# Substitutions in a minibinder against a bacterial heme-degrading domain-containing protein

The target is a heme-degrading domain-containing protein from bacteria.

Target sequence: MSDTAALANDLALIAQQEALLQFPSFNADTAWQLGSLLRSKLIERKAGGSIEIDLAGHILFSCTTPGATPGQADWIRRKRNVVRRFARSSYAIGRQLEHDGQTLEARHGLALTDYATHGGGFPLVLRALNPSEPASGLVGSIILSGLPQRDDHGLVVAAIAELLHIDAPTLL

Starting minibinder: SAPLRAAKRFLAAGVEDMALLYLRAIIQRLRDFVRGNRIDGNPSPEQIEAKRREIEELAALLREVEARRQ

Predicted complex (target, then binder):
């Protein structure tokens, strides 16, 4: 598969993940459960990482695992800014820019000092349930830093999929 | 507006504490934007005024929800 075809395939799979991995409900207990699951997955990998879950910027969950680095807080901030700006996973935006041969600055006028289009940020969206309860759009974000960016993205996807009992596509 | 739809979605789900949390958080973010506490862009006066109107709309909903809890 060509690099362009591989990028297009990733973009399609990530779009499917974002459409499927929406929450039927979300409260502080949901944030605790998801954050705890993400933490346990980092521990299983013996990975030093950082996790934040927010609702409109209000932190509902934050933790580190042994081996986390101070720079991870800055990665989380910059990945969250991408999720907030685009209502898409940070990896989707990065893969799209790569596919199009563009930079974040050239296409969007956004500085890399404040935006990281690296995997690990994922949009928090409430699922449409019925006509009186439509999809919410973006209400928050779920951010992980500590692994290579593809694995950061994959771990967030896997944790949400497990929590919701949804069979979502995975990136290989 | 998208923030107003999101707040109403929490209310429709019966999660009033999350609706209050969301409304308070998003209003603060929009106020910061209006005050110039933002990382990008130089919004026009029209864009700022649109944000002020959005803040008023969200604040009205917040007061309505707060009154119901008394």
């Amino acid at each position: 598969m060509s690099d362009t075809a591989a990028l297009a395939n990733d973009l399609a799979l990530i779009a499917q993940q974002e459409a499927l991995l929406q929450f039927p409900s979300f409260n502080a207990d949901t944030a605790w459960q998801l954050g705890s699951l993400l933490r346990s997955k980092l521990i299983e990998r013996k990975a030093g990482g950082s996790i934040e879950i927010d609702l409109a910027g209000h932190i509902l969950f934050s933790c580190t695992t042994p081996g986390a680095t101070p720079g991870q807080a800055d990665w989380i901030r910059r990945k969250r800014n991408v999720v907030r700006r685009f209502a898409r996973s940070s990896y989707a935006i990065g893969r799209q820019l790569e596919h199009d041969g563009q930079t974040l600055e050239a296409r969007h006028g956004l500085a890399l000092t404040d935006y990281a289009t690296h995997g690990g940020g994922f949009p928090l969206v409430l699922r449409a349930l019925n006509p009186s309860e439509p999809a919410s759009g973006l209400v928050g974000s779920i951010i992980l830093s500590g692994l290579p960016q593809r694995d950061d993205h994959g771990l967030v996807v896997a944790a949400i999929a497990e929590l919701l009992h949804i069979d979502a596509p995975t990136l290989l | 507006s998208a923030p107003l739809r999101a707040a109403k979605r929490f209310l429709a789900a019966g999660v009033e504490d999350m609706a209050l949390l969301y409304l308070r958080a998003i209003i603060q973010r929009l106020r910061d934007f209006v005050r110039g506490n933002r990382i990008d862009g130089n919004p026009s006066p029209e864009q700022i005024e649109a944000k002020r109107r959005e803040i008023e709309e969200l604040a009205a909903l917040l007061r309505e929800v707060e009154a119901r809890r008394q």

Every structure here is a prediction, and every statement about binding is inferred from those structures without any measurement.

## 1. D40V

D40V gives a large predicted loss. In the starting design, D40 sits in a binder loop, where it forms a salt bridge with the target's R85, hydrogen bonds to Y115 and rests against L110. With valine, the binder can no longer be placed reliably on the target. Valine has neither a charge nor a hydrogen-bonding group in its side chain, so it probably removes a polar anchor.

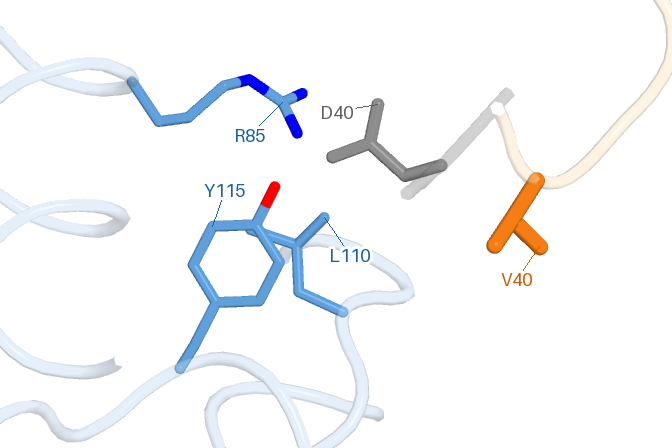
D40V, overlaid on the earlier pose, with the old side chain in gray, the new one in orange and target residues R85, L110 and Y115 in blue. Here and below, any dashes link polar atoms that lie close in one sampled model; a bond that most other predictions lack is treated as absent in the text.

## 2. A6S

Computed binding drops sharply with A6S. Alanine 6, in the binder's first helix, only grazes the target's S136 and V139, yet the serine candidate has no dependable docking position. Such light contacts do not explain so large an effect. The spot may be too snug or too nonpolar for a hydroxyl, or the helix may suffer because serine is a poorer helix former.

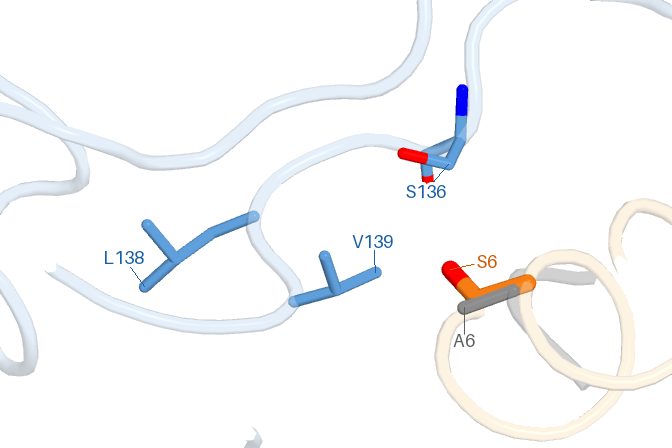
A6S, overlaid on the earlier pose, near target residues S136, L138 and V139.

## 3. M18E

M18E is expected to reduce affinity. Both side chains lie against the target's N27 from the binder's second helix, so the direct partner stays the same. Elsewhere, binder R9 loses contact with target E133, and binder R29 with target R84. A charged carboxylate is costly to shield from water, which may make it a poor replacement for the flexible, nonpolar methionine.

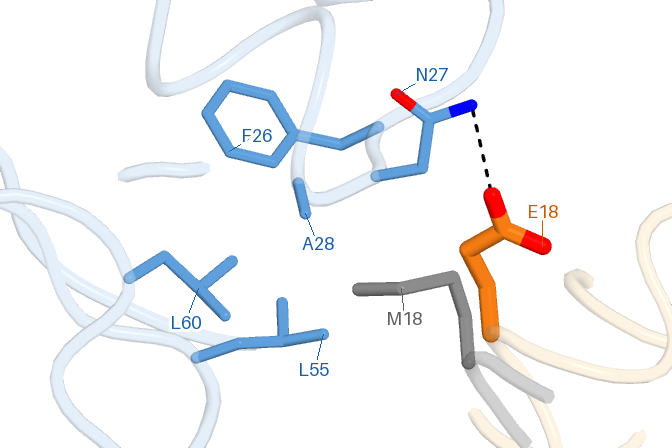
M18E with target residues F26, N27, A28, L55 and L60.

## 4. R9Q

The R9Q candidate shows a predicted loss. From the first helix, R9 hydrogen bonds to the target backbone at P24, R127 and P134 while lying along L126, L129, E133 and S136. Glutamine keeps only the R127 bond and the contacts with L126 and L129. New contacts from binder R5 to target P134 and binder F10 to target F26 do not compensate. Arginine's length and multiple donors probably let it bridge target loops that glutamine cannot span.

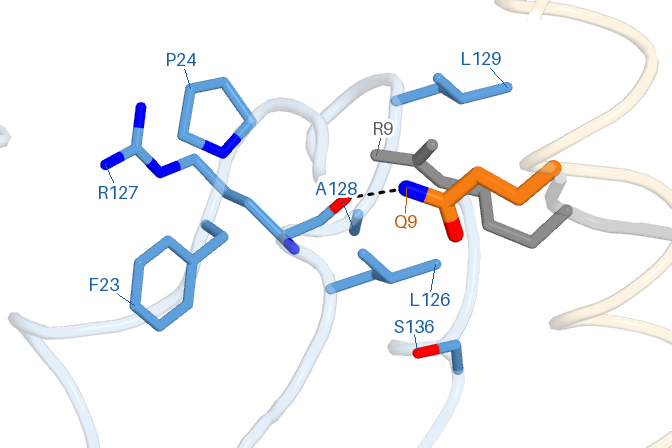
R9Q with target residues F23, P24, L126, R127, A128, L129 and S136.

## 5. V15Q

With V15Q, computed binding goes up. Valine, in the loop between the binder's first two helices, makes only glancing contact with the target's N27. The longer glutamine reaches the backbone of target F26 and hydrogen bonds to it. That bond is the likely source of the gain, which comes even though binder R9 gives up its contact with target E133 and its bond to P134. V15Q is carried forward, making this the best design so far.

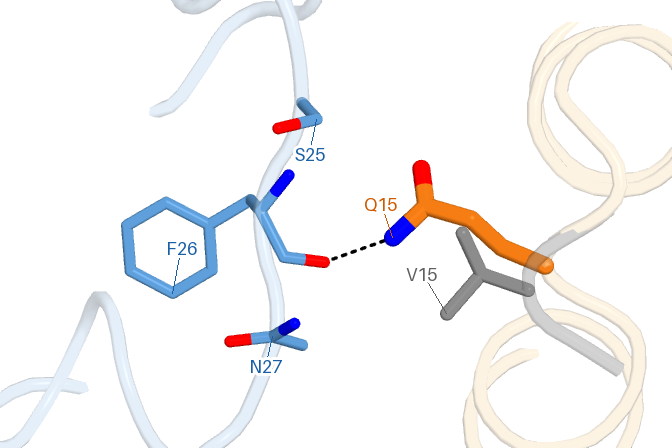
V15Q with target residues S25, F26 and N27.

## 6. R29E

R29E leaves predicted binding essentially unchanged. In the second helix, R29 lies against the target's R84, putting like charges close together, and glutamate turns this into a salt bridge. That looks attractive on paper, but if the pair is exposed to water, both the repulsion and the attraction may be weak. The substitution is not kept.

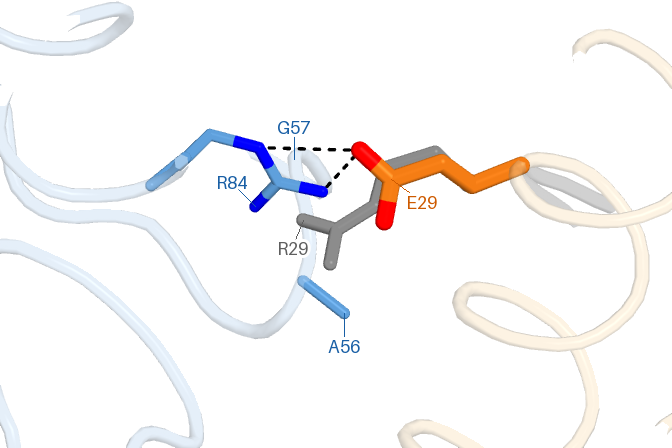
R29E with target residues A56, G57 and R84.

## 7. R29H

No real change in affinity is expected from R29H either. Histidine stays against the target's R84 and adds a hydrogen bond to it. Positive, negative and largely neutral side chains all fare alike here, which suggests that this pairing contributes little. The best design so far retains R29.

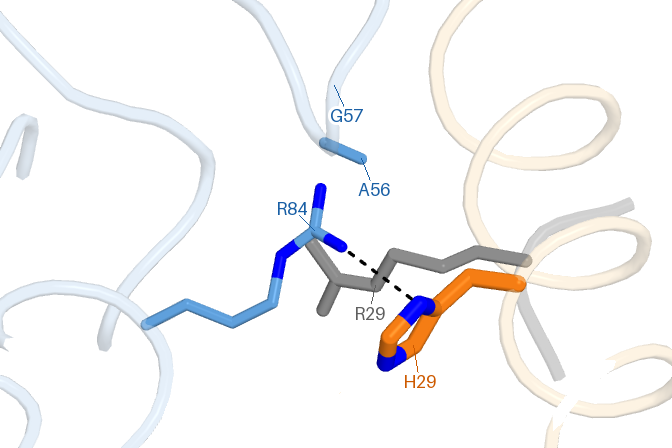
R29H with target residues A56, G57 and R84.

## 8. A6H

A6H is expected to reduce affinity greatly. Where alanine just brushes the target's S136 and V139, histidine presses against S136, and the binder settles in a different position. Binder R9 loses its own contact with S136, and binder R29 separates from target R84. Together with A6S, this suggests that position 6 needs a very small, nonpolar side chain for the helix to seat properly.

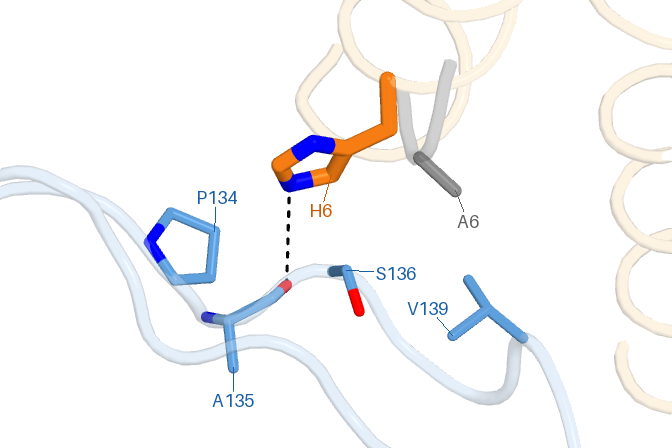
A6H with target residues P134, A135, S136 and V139.

## 9. M18Y

Computed binding goes down with M18Y. Methionine lies on the target's N27, whereas tyrosine contacts L55 and H58, hydrogen bonding to the latter.

The binder also moves. Its A6 gains a backbone-to-backbone hydrogen bond with target S136, and its F10 and L21 now touch target A56. However, F10 comes away from target L126, while L21 and Y22 both come away from target L55. The ring seems to win its contacts at the expense of existing hydrophobic packing, so M18 stays.

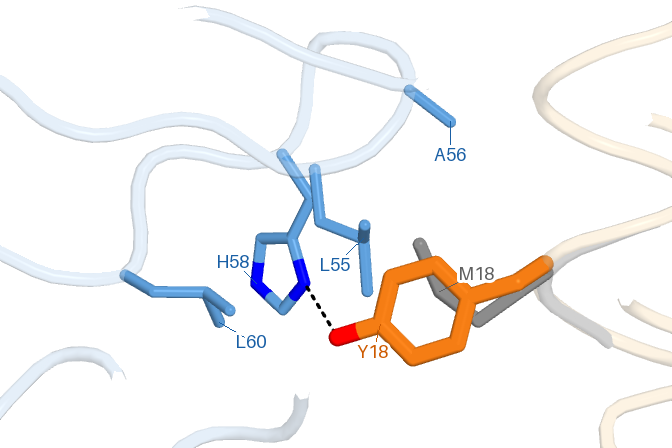
M18Y, with the old binder overlaid on the new pose, near target residues L55, A56, H58 and L60.

## 10. Y22F

Y22F is predicted to be neutral. At this position in the second helix, phenylalanine covers the same target residues as tyrosine: L55, A56 and V139. The ring apparently does the work on this nonpolar patch, with little help from the hydroxyl. Y22 is retained.

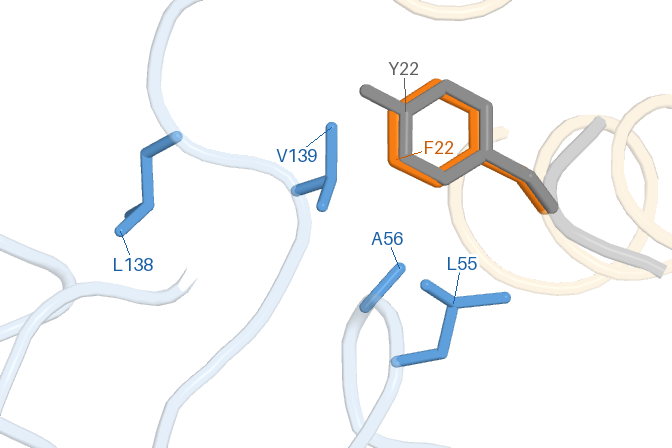
Y22F with target residues L55, A56, L138 and V139.

## 11. A25M

Computed binding holds about level with A25M. Alanine in the second helix touches the target's A56, and methionine extends that contact to G57 and H58. Meanwhile, binder Y22 loses target L55 and binder I26 loses target A56. The added contacts may simply offset the lost ones, and the substitution is set aside.

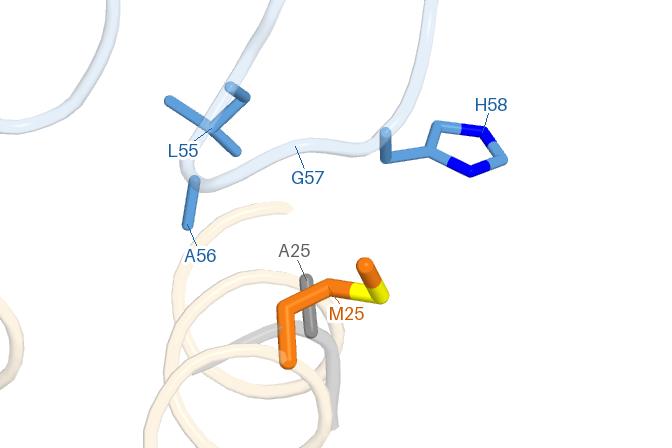
A25M with target residues L55, A56, G57 and H58.

## 12. R9L

R9L produces a predicted loss. Leucine preserves arginine's contacts with the target's L126, L129 and S136, but its side chain cannot hydrogen bond to the backbone at P24 or R127. Read alongside R9Q, this suggests that neither nonpolar contact nor a shorter polar group is enough. Arginine supplies both the packing and the far-reaching hydrogen bonds.

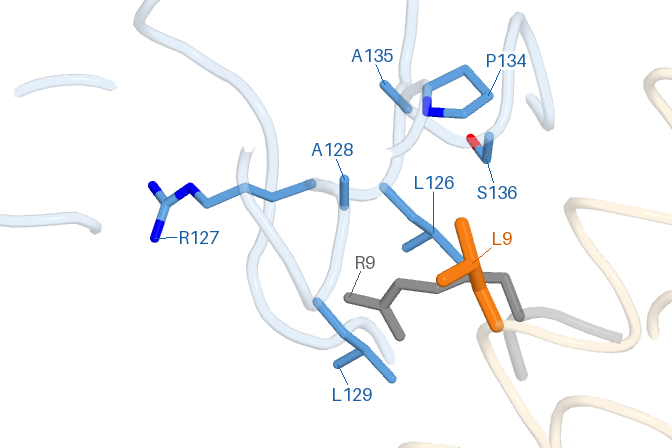
R9L with target residues L126, R127, A128, L129, P134, A135 and S136.

## 13. R5S

Expected affinity stays about the same with R5S. In the first helix, R5 only skims the target's P134, A135 and S136, and serine makes no consistent contact with the target at all. The arginine therefore seems to add little, but removing it brings no benefit, so this candidate is not adopted.

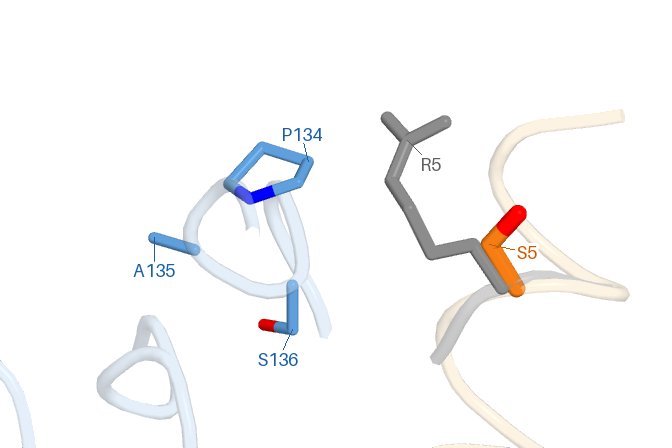
R5S with target residues P134, A135 and S136.

## 14. F10T

A large predicted loss follows F10T. From the first helix, F10 rests on the target's L55 and L126, and with threonine no reliable bound arrangement emerges. Threonine is much smaller, partly polar and less suited to a helix. It probably leaves a gap where the aromatic ring joins the leucines into a hydrophobic cluster.

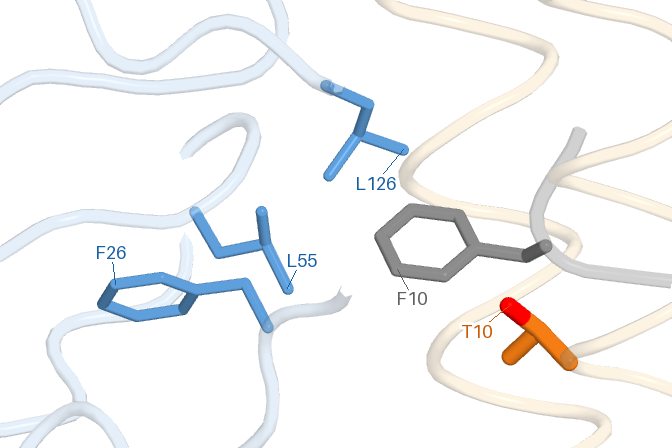
F10T with target residues F26, L55 and L126.

## 15. R5F

R5F is expected to enhance affinity. Arginine's faint contact with the target's P134, A135 and S136 gives way to a phenyl ring seated against P134 and S136. Aromatic rings often pair well with proline. Since R5S is neutral, the gain probably comes from this new packing rather than from removing the positive charge. The substitution is kept.

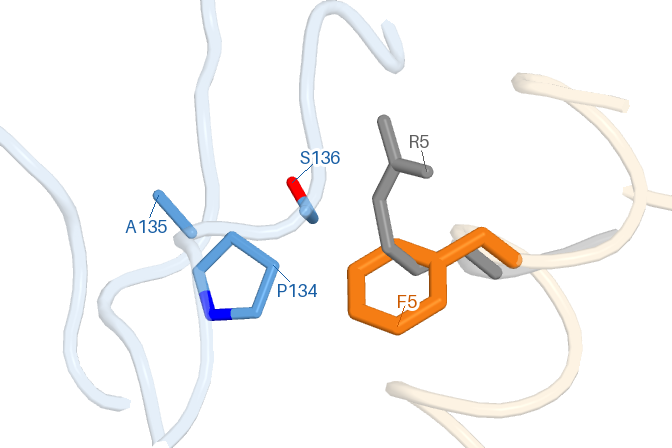
R5F with target residues P134, A135 and S136.

## What this target wants from a binder

The best design overall is R5F + V15Q. It has a confidently modelled interface and a predicted gain over the starting design.

Final sequence: SAPLFAAKRFLAAGQEDMALLYLRAIIQRLRDFVRGNRIDGNPSPEQIEAKRREIEELAALLREVEARRQ

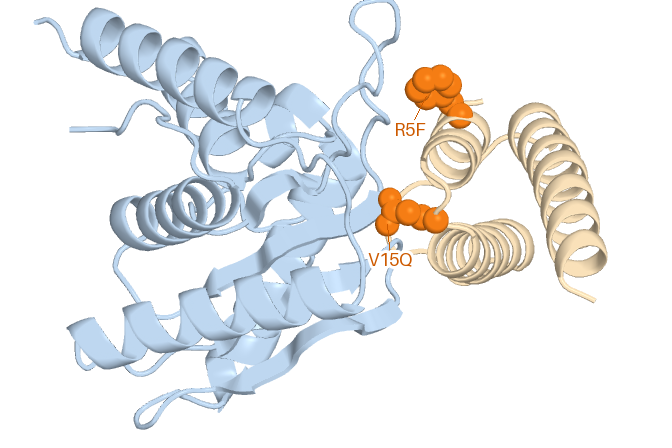
The final complex, with the target in pale blue, the binder in pale orange and the side chains changed from the start as orange spheres.

The predictions favor a hydrophobic center built around the target's L55, A56, L126 and V139. Binder F10 appears essential there, and position 22 accepts either tyrosine or phenylalanine. Binder L21 and I26 also contact this patch, although neither is varied here.

Around that center, they favor side chains that can reach polar partners: arginine at 9 for the target backbone at P24 and R127, glutamine at 15 for the backbone of target F26, and aspartate at 40 for target Y115. The starting salt bridge from D40 to target R85 is absent from the final model, so its importance is uncertain. They also favor an aromatic ring at 5 against target P134, alanine at 6, and methionine at 18 beside target F26 and N27.

The changes to avoid, by these predictions, are a larger or polar side chain at 6, a shorter one at 9, a small polar one at 10, glutamate or tyrosine at 18, and valine at 40. Positions 25 and 29 tolerate the substitutions tried without benefiting from them. New contacts do not guarantee a predicted gain, particularly when they displace packing in the hydrophobic center.